# Editing a minibinder against a Bacteroidota DUF4154 protein

The site on this DUF4154 domain-containing protein from Bacteroidota posed a mixed chemical problem. Aromatic and aliphatic side chains lay among serines and charged groups, so a binder had to cover nonpolar surface without leaving polar atoms cut off from water and unpaired.

Target sequence: MFIYNFSRLVEWPVAYKSGPFIIGVLGGSSVADELEVYAMGKKVGTQEIQIKRFKTLQEIAVCHILFVPFARTKQMTEIQTTMQGKNTLLITEKNGALNEGSAINFVILADKIKFELQTENITKYGLKYSSKLQEMANAGS

Starting 65-residue minibinder: GEELEGLKPLSNKEFSKLRRAYEVLAEEVEEDPSEENIALFEKVKKRFKAYKKKGIGYDYFSSLV

Predicted structure:
Amino acid sequence: MFIYNFSRLVEWPVAYKSGPFIIGVLGGSSVADELEVYAMGKKVGTQEIQIKRFKTLQEIAVCHILFVPFARTKQMTEIQTTMQGKNTLLITEKNGALNEGSAINFVILADKIKFELQTENITKYGLKYSSKLQEMANAGS
Amino acid sequence: GEELEGLKPLSNKEFSKLRRAYEVLAEEVEEDPSEENIALFEKVKKRFKAYKKKGIGYDYFSSLV
Repeated sequence: MFIYNFSRLVEWPVAYKSGPFIIGVLGGSSVADELEVYAMGKKVGTQEIQIKRFKTLQEIAVCHILFVPFARTKQMTEIQTTMQGKNTLLITEKNGALNEGSAINFVILADKIKFELQTENITKYGLKYSSKLQEMANAGS
Repeated sequence: GEELEGLKPLSNKEFSKLRRAYEVLAEEVEEDPSEENIALFEKVKKRFKAYKKKGIGYDYFSSLV
């Protein structure tokens, strides 16, 4: 649900609007397995959703979203360097990751999954966003 | 399965901690495949897989996606 909503409220450059809509997962997280089940037969606009797993930073190819699971957030400095000049929405699940370059950070509050937002980390990767994204983040708090 | 009888539900926070521990240990084994690391990883893996298979903590995964 959340990742599909982010894809509607963030705008990528025209070069990213053809071919599949790619959600990358760094490392071996089971989140990639759940995303593959969710994405089956689904689209963002006309773009079929594909989940790609990147074992290393050097393997990261073009993707619209990069999810960095907790186990890989120790590499956030290197991830920021790797993602410079790429138009990728960076999503994490680590307390404090918004100060480490993450645009969207999943948190659990009152046993519900919510997210934190840092819009400067959307625009620094060349992306635009709807004001509804902040409303969605605020409504979850 | 019969090995899963008696499993109490986990909160979303508890399940998230278990998944994260599983994933951290998977990377530690890859870097250092000692018998001690493998044994710990296999224990945590078994526990994580049991909860995931029974749907205990299922709401967390569907919410994350």

All structures and binding outcomes here were computed, and none was measured. Target residues are always labelled as such, and all others belong to the binder. The starting design served as the first lead.

## Trial 1: E23->R and S63->F

The pair E23->R and S63->F was predicted to be a large setback. In helix 1, E23 had hydrogen-bonded to target S29 and S30, while S63 in helix 3 had rested against target I113. The variant could not be placed reliably, so its contacts were unknown and neither edit could be blamed alone.

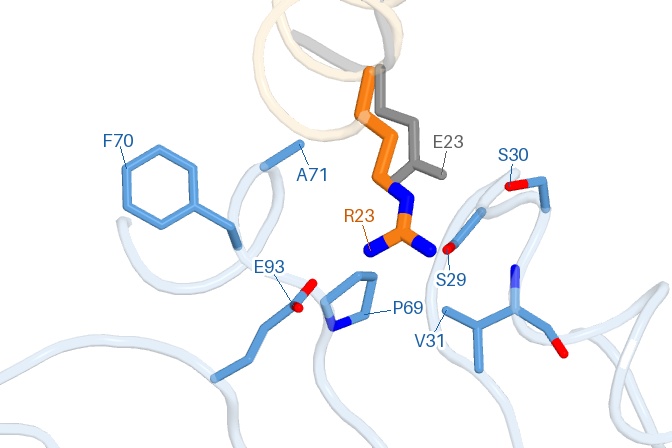
E23->R overlaid on the earlier design's pose near target S29, S30 and E93, with the old side chain gray, the new one orange and target residues blue. Each close-up shows one of several predicted models, with close polar atoms joined by dashes; the description keeps to bonds found in a majority of the models.

## Trial 2: N12->M

Predicted binding by the N12->M variant resembled that of the current lead. This helix 1 position kept its backbone hydrogen bond to target D111 but exchanged a side-chain bond to that residue's backbone for packing against target I113. The polar loss and nonpolar gain may have cancelled, and the edit was not kept.

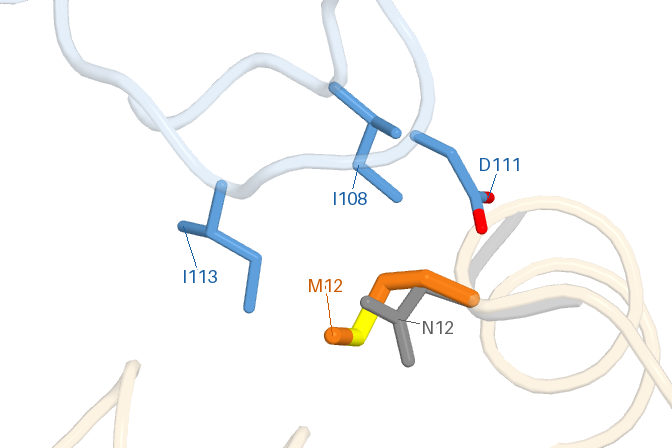
N12->M beside target I108, D111 and I113.

## Trial 3: S63->Q

Variant S63->Q was computed to be affinity-enhancing. Like serine, glutamine lay against target I113, but it also hydrogen-bonded to that residue's backbone, and its own backbone paired with that of target F2. The longer polar side chain may have helped seat helix 3. This variant became the current lead.

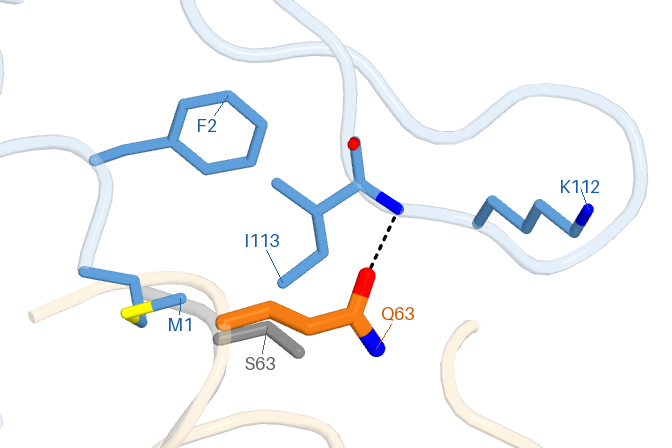
S63->Q beside target M1, F2 and I113.

## Trial 4: R19->D and E30->R

Carrying R19->D and E30->R in helix 1, the binder was greatly impaired in predicted binding relative to the current lead. R19 had covered target V31 and formed a salt bridge with target E93. Aspartate found a hydrogen bond to target S30 but put negative charge near target E93. Likewise, R30 gave up a salt bridge with target K55 and sat near the positive target R72. E23 also lost its bonds to target S30. Repulsion at either edited position could have contributed, and both edits were dropped.

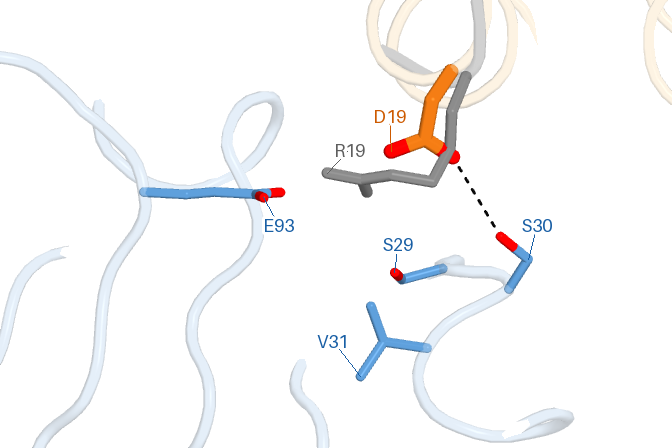
R19->D near target S30, V31 and E93.

## Trial 5: V24->A

Under V24->A, modelled affinity hardly moved. Valine in helix 1 had nestled against target F70 and A71, whereas alanine only grazed the latter. Salt bridges from E30 to target K55 and from E31 to target K74 also disappeared, suggesting that these contacts added little overall. The current lead kept valine.

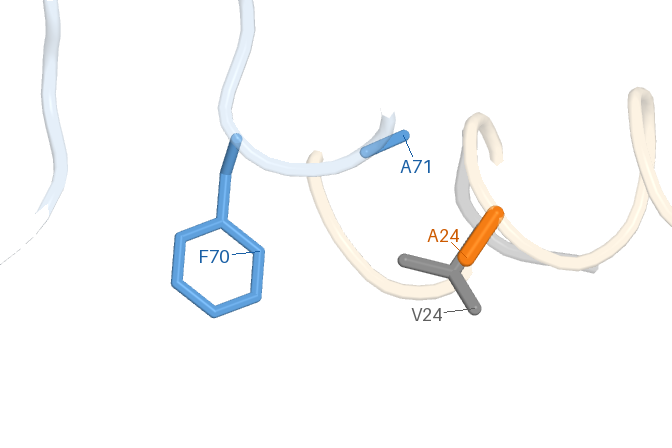
V24->A next to target F70 and A71.

## Trial 6: E23->S

E23->S was, by prediction, a major setback. The short serine only brushed target S30, V31 and A71, losing glutamate's hydrogen bonds to target S29 and S30, and R19 came off target V31. Reaching those serines apparently mattered more than relieving the like-charge proximity to target E93. Glutamate stayed.

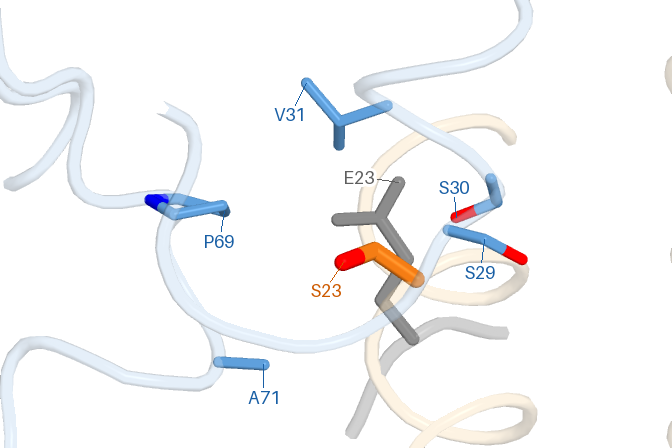
E23->S near target S29, S30, V31 and A71.

## Trial 7: N12->M and S16->R

With N12->M and S16->R, computed binding surpassed that of the current lead. In helix 1, M12 lay against target D111 and I113, and R16 packed against target I108, which serine had scarcely reached. K13 also met target I108 and F61 met target S30, although Q63 lost its packing on target I113. Since N12->M alone had been neutral in the starting design, the gain plausibly came from arginine or from the combination. Both edits were carried forward.

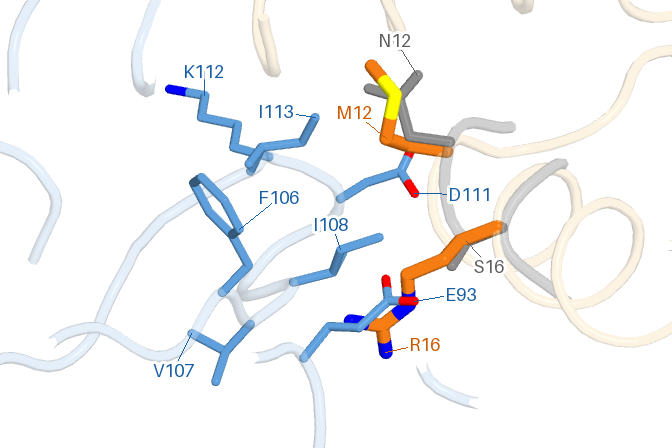
N12->M and S16->R near target I108, D111 and I113.

## Trial 8: S62->A

Variant S62->A was predicted to be affinity-lowering. S62 in helix 3 had shared a backbone hydrogen bond with target M1, and alanine left only a glancing contact. Alanine has the same backbone groups, so removing the hydroxyl may have altered the local conformation. New packing by M12 and Q63 did not compensate, and serine was retained.

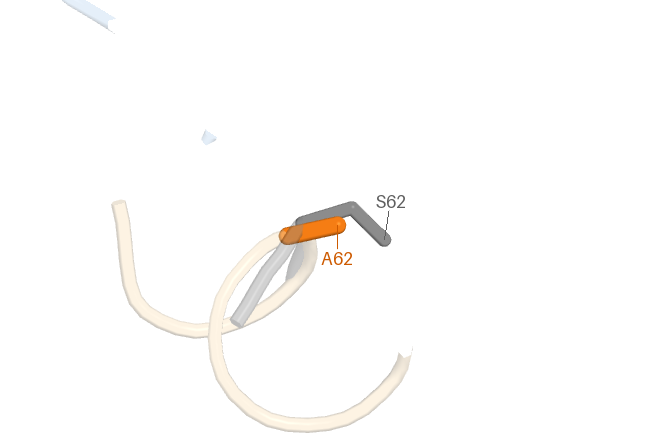
S62->A, with no target residue close enough to be drawn.

## Trial 9: K13->R, E30->Q and V65->W

Carrying K13->R, E30->Q and V65->W, the binder improved on the current lead in modelled binding. R13 kept lysine's contacts with target I108 and D111, while Q30 lost the salt bridge to target K55 and found no steady partner.

In the terminal loop, valine had touched target E34, L35 and Y38. Tryptophan spread across target M1, Y4, L35, Y38, A39 and K42, and its backbone pairing extended from target Y4 to include target F2 and I3. Y58 and S62 also settled against target Y38. The broad indole ring offered a plausible explanation, but this trial did not isolate it. All three edits entered the current lead.

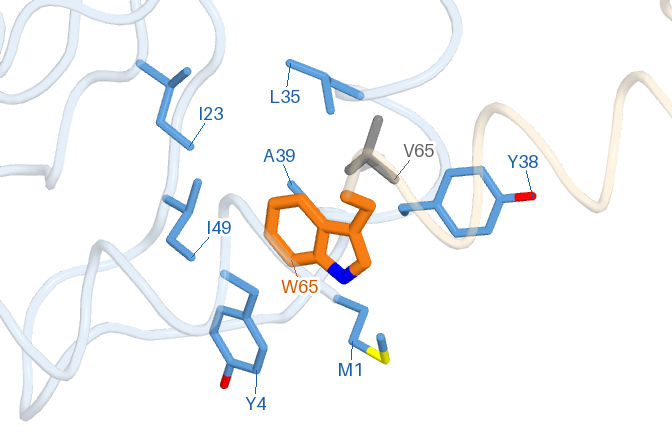
V65->W among target M1, Y4, L35, Y38 and A39.

## Trial 10: S11->N

Under S11->N, expected affinity moved downward. Both residues at this loop position only skimmed target D111. Elsewhere, R13 lost its backbone bond to target D111 and Y58 left target Y38, while Q63 regained contact with target I113. The cost therefore seemed indirect, and the edit was discarded.

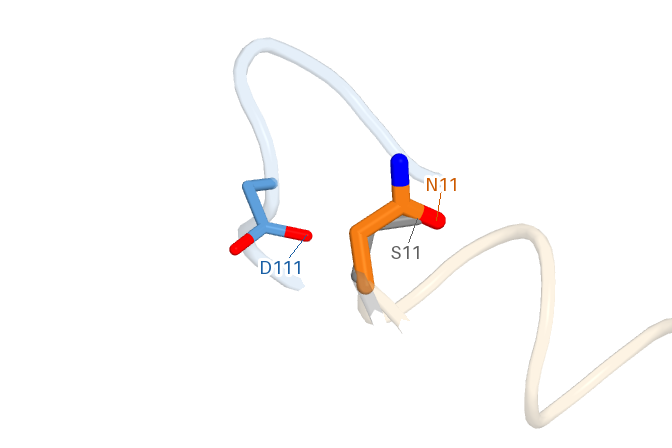
S11->N beside target D111.

## Trial 11: R16->L

R16->L was computed to be a setback. Leucine packed against target I108 just as arginine had, and K52 gained packing with target E34, so the contacts did not explain the decline. Positive charge may have suited a region containing target E93 and D111, although R16 showed no salt bridge. Arginine stayed.

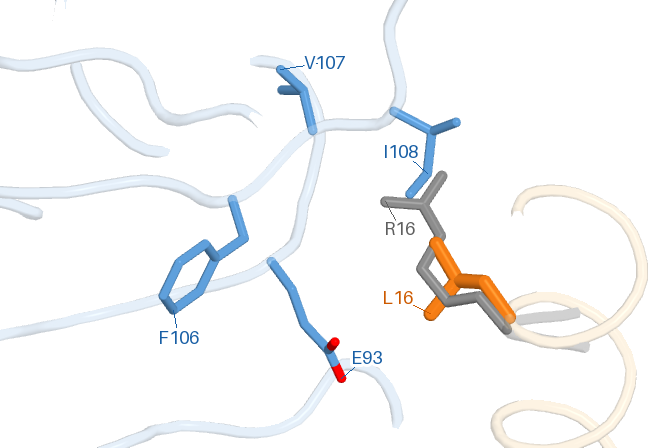
R16->L near target E93, F106 and I108.

## Trial 12: E23->F, V24->L and L64->W

Predicted binding with E23->F, V24->L and L64->W trailed far behind that of the current lead. No dependable pose emerged. Previously, V24 had contacted target F70 and A71, and L64 in helix 3 had lain against target F106 while pairing with the backbone of target I3. Phenylalanine could not supply the side-chain hydrogen bonds of E23, and the added bulk may have caused crowding, but these effects could not be separated. None of the edits was kept.

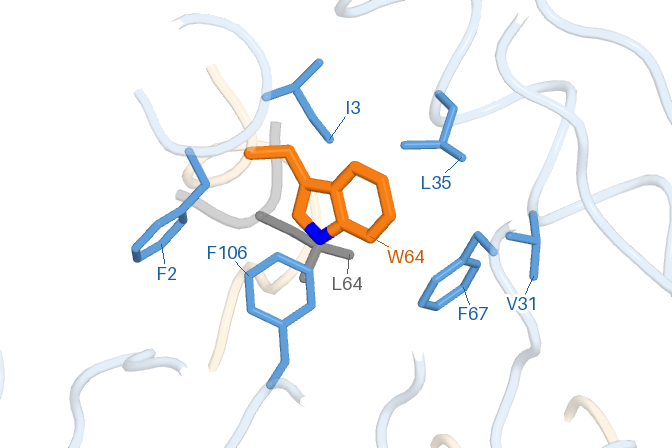
L64->W among target F2, I3, L35 and F106.

## Trial 13: F48->K, F61->V and W65->L

The variant with F48->K, F61->V and W65->L was modelled as strongly affinity-lowering. In helix 2, K48 barely reached target S30, where phenylalanine had packed. V61 in helix 3 kept contact with target V31 and E34 and added target L35. L65 still touched target L35, Y38 and A39 but lost the backbone pairing with target F2, I3 and Y4. E23 also let go of target S30. Any of the three aromatic losses could have contributed, and the current lead stood.

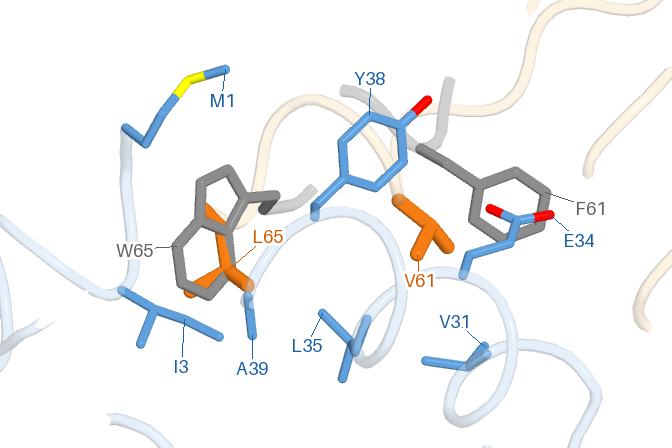
W65->L and F61->V near target I3, V31, E34, L35 and Y38.

## Trial 14: F48->W and F61->M

Carrying F48->W and F61->M, the binder was impaired in computed binding relative to the current lead. Despite its size, W48 made only marginal contact with target S30, while M61 preserved packing with target V31 and E34. E23 lost a hydrogen bond to target S30, and the K52 salt bridge shifted from target E34 to target D33. The fit along this target helix may have been disturbed, and both phenylalanines were retained.

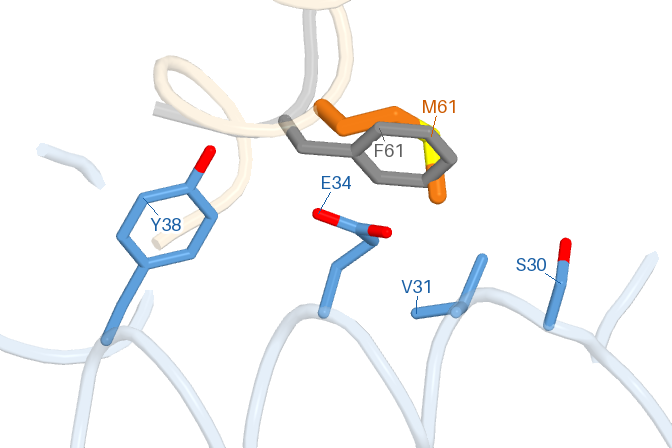
F61->M near target S30, V31, E34 and Y38.

## Trial 15: R19->E, F61->R and L64->P

Under R19->E, F61->R and L64->P, predicted affinity fell sharply. The variant had no trustworthy pose, leaving only the old contacts to reason from. Glutamate reversed the charge facing target E93, arginine brought charge to a position that had covered target V31, and proline removed a backbone NH where leucine had paired with target I3. Each was a possible cause, and all were dropped.

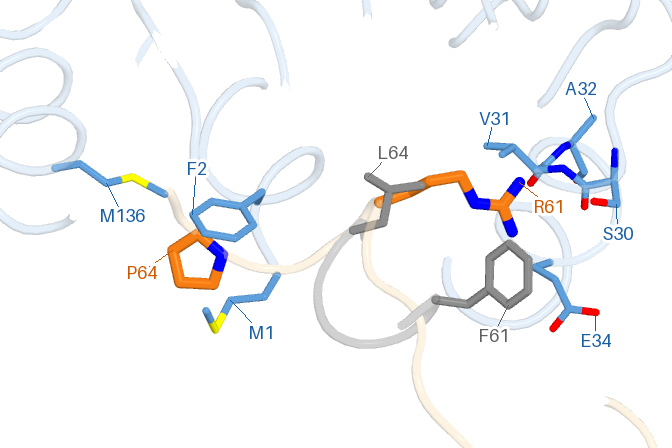
L64->P and F61->R overlaid on the earlier design's pose near target M1, F2, V31 and E34.

## Trial 16: Q63->V

Q63->V was a predicted setback. Valine kept the backbone bond to target F2, added one to target M1, and packed against target F2 and I113. These richer contacts did not account for the result. One possibility was that a beta-branched residue suited helix 3 less well. Glutamine stayed.

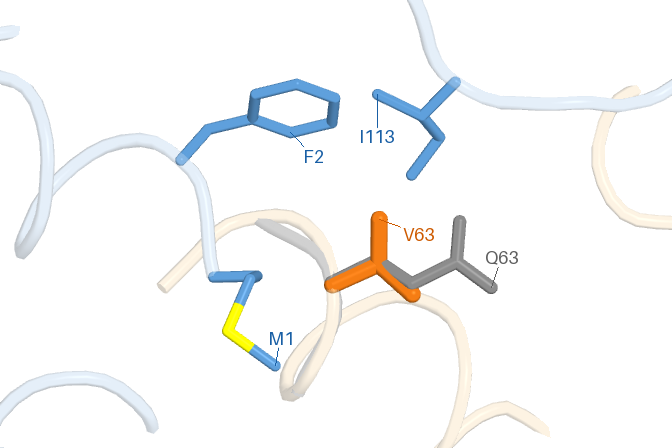
Q63->V beside target M1, F2 and I113.

## Trial 17: R13->M and R16->M

Modelled binding with R13->M and R16->M trailed that of the current lead. Both methionines still lay against target I108, and the backbone bond from position 13 to target D111 survived. As with R16->L, the contacts gave no explanation, leaving lost positive charge as a tentative one. Neither edit was adopted.

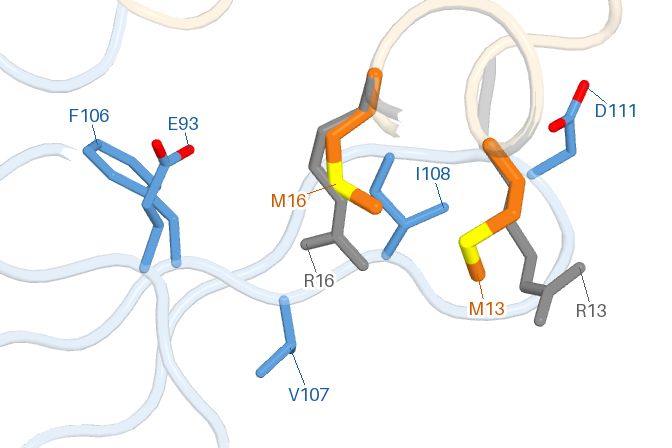
R13->M and R16->M near target E93, I108 and D111.

## Trial 18: E27->K, K52->M and F61->V

The variant with E27->K, K52->M and F61->V was computed to be strongly affinity-lowering. In helix 1, K27 still touched target R72 but lost the salt bridge, and M52 in helix 2 gave up the bridge to target E34. V61 again contacted target V31, E34 and L35. Hydrogen bonds from E23 to target S30 and from Q63 to target F2 were also lost. The broken charge pairs probably contributed, though no edit was isolated. The current lead was unchanged.

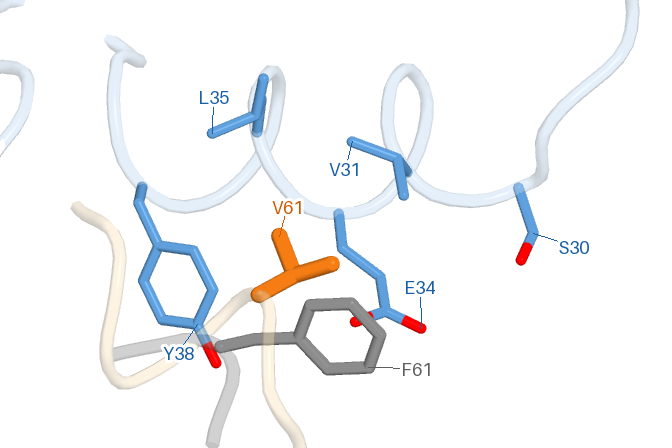
F61->V near target V31, E34 and L35.

## The overall best design

The best design came from trial 9 and carried N12->M, K13->R, S16->R, E30->Q, S63->Q and V65->W. It was predicted to bind far better than the starting design, with a confidently modelled interface.

Final sequence: GEELEGLKPLSMREFRKLRRAYEVLAEEVQEDPSEENIALFEKVKKRFKAYKKKGIGYDYFSQLW

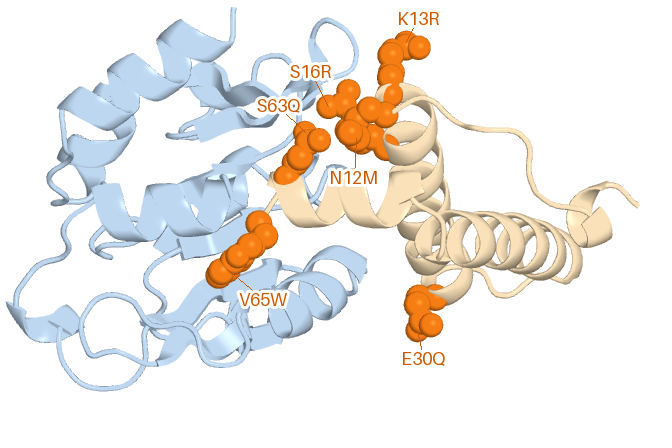
The whole final complex, with the target pale blue, the binder pale orange and side chains that differ from the start as orange spheres.

## What this target wants from a binder

Along helix 1, the predictions favored long polar and charged side chains: E23 reaching target S29 and S30, R19 and R20 pairing with target E93, and E27 pairing with target R72. M12, R13 and R16 covered the region around target I108, with arginine preferred over leucine at position 16. Position 24 tolerated a smaller side chain.

At the C-terminus, they favored backbone pairing of S62, Q63, L64 and W65 with target M1 through Y4, with polar side chains at 62 and 63 and a broad aromatic at 65 against target L35 and Y38. F48, F61 and K52 supplied packing and a salt bridge along target S30 to E34. Support for these three residues, and for R13, R19, E27, L64 and W65, came only from combined edits, and R20 was never varied.

The predictions argued against shortening E23, reversing charges in salt bridges, replacing the interface aromatics, putting asparagine at 11, or assuming that a nonpolar substitute at 16, 62 or 63 would serve as well as the polar residue.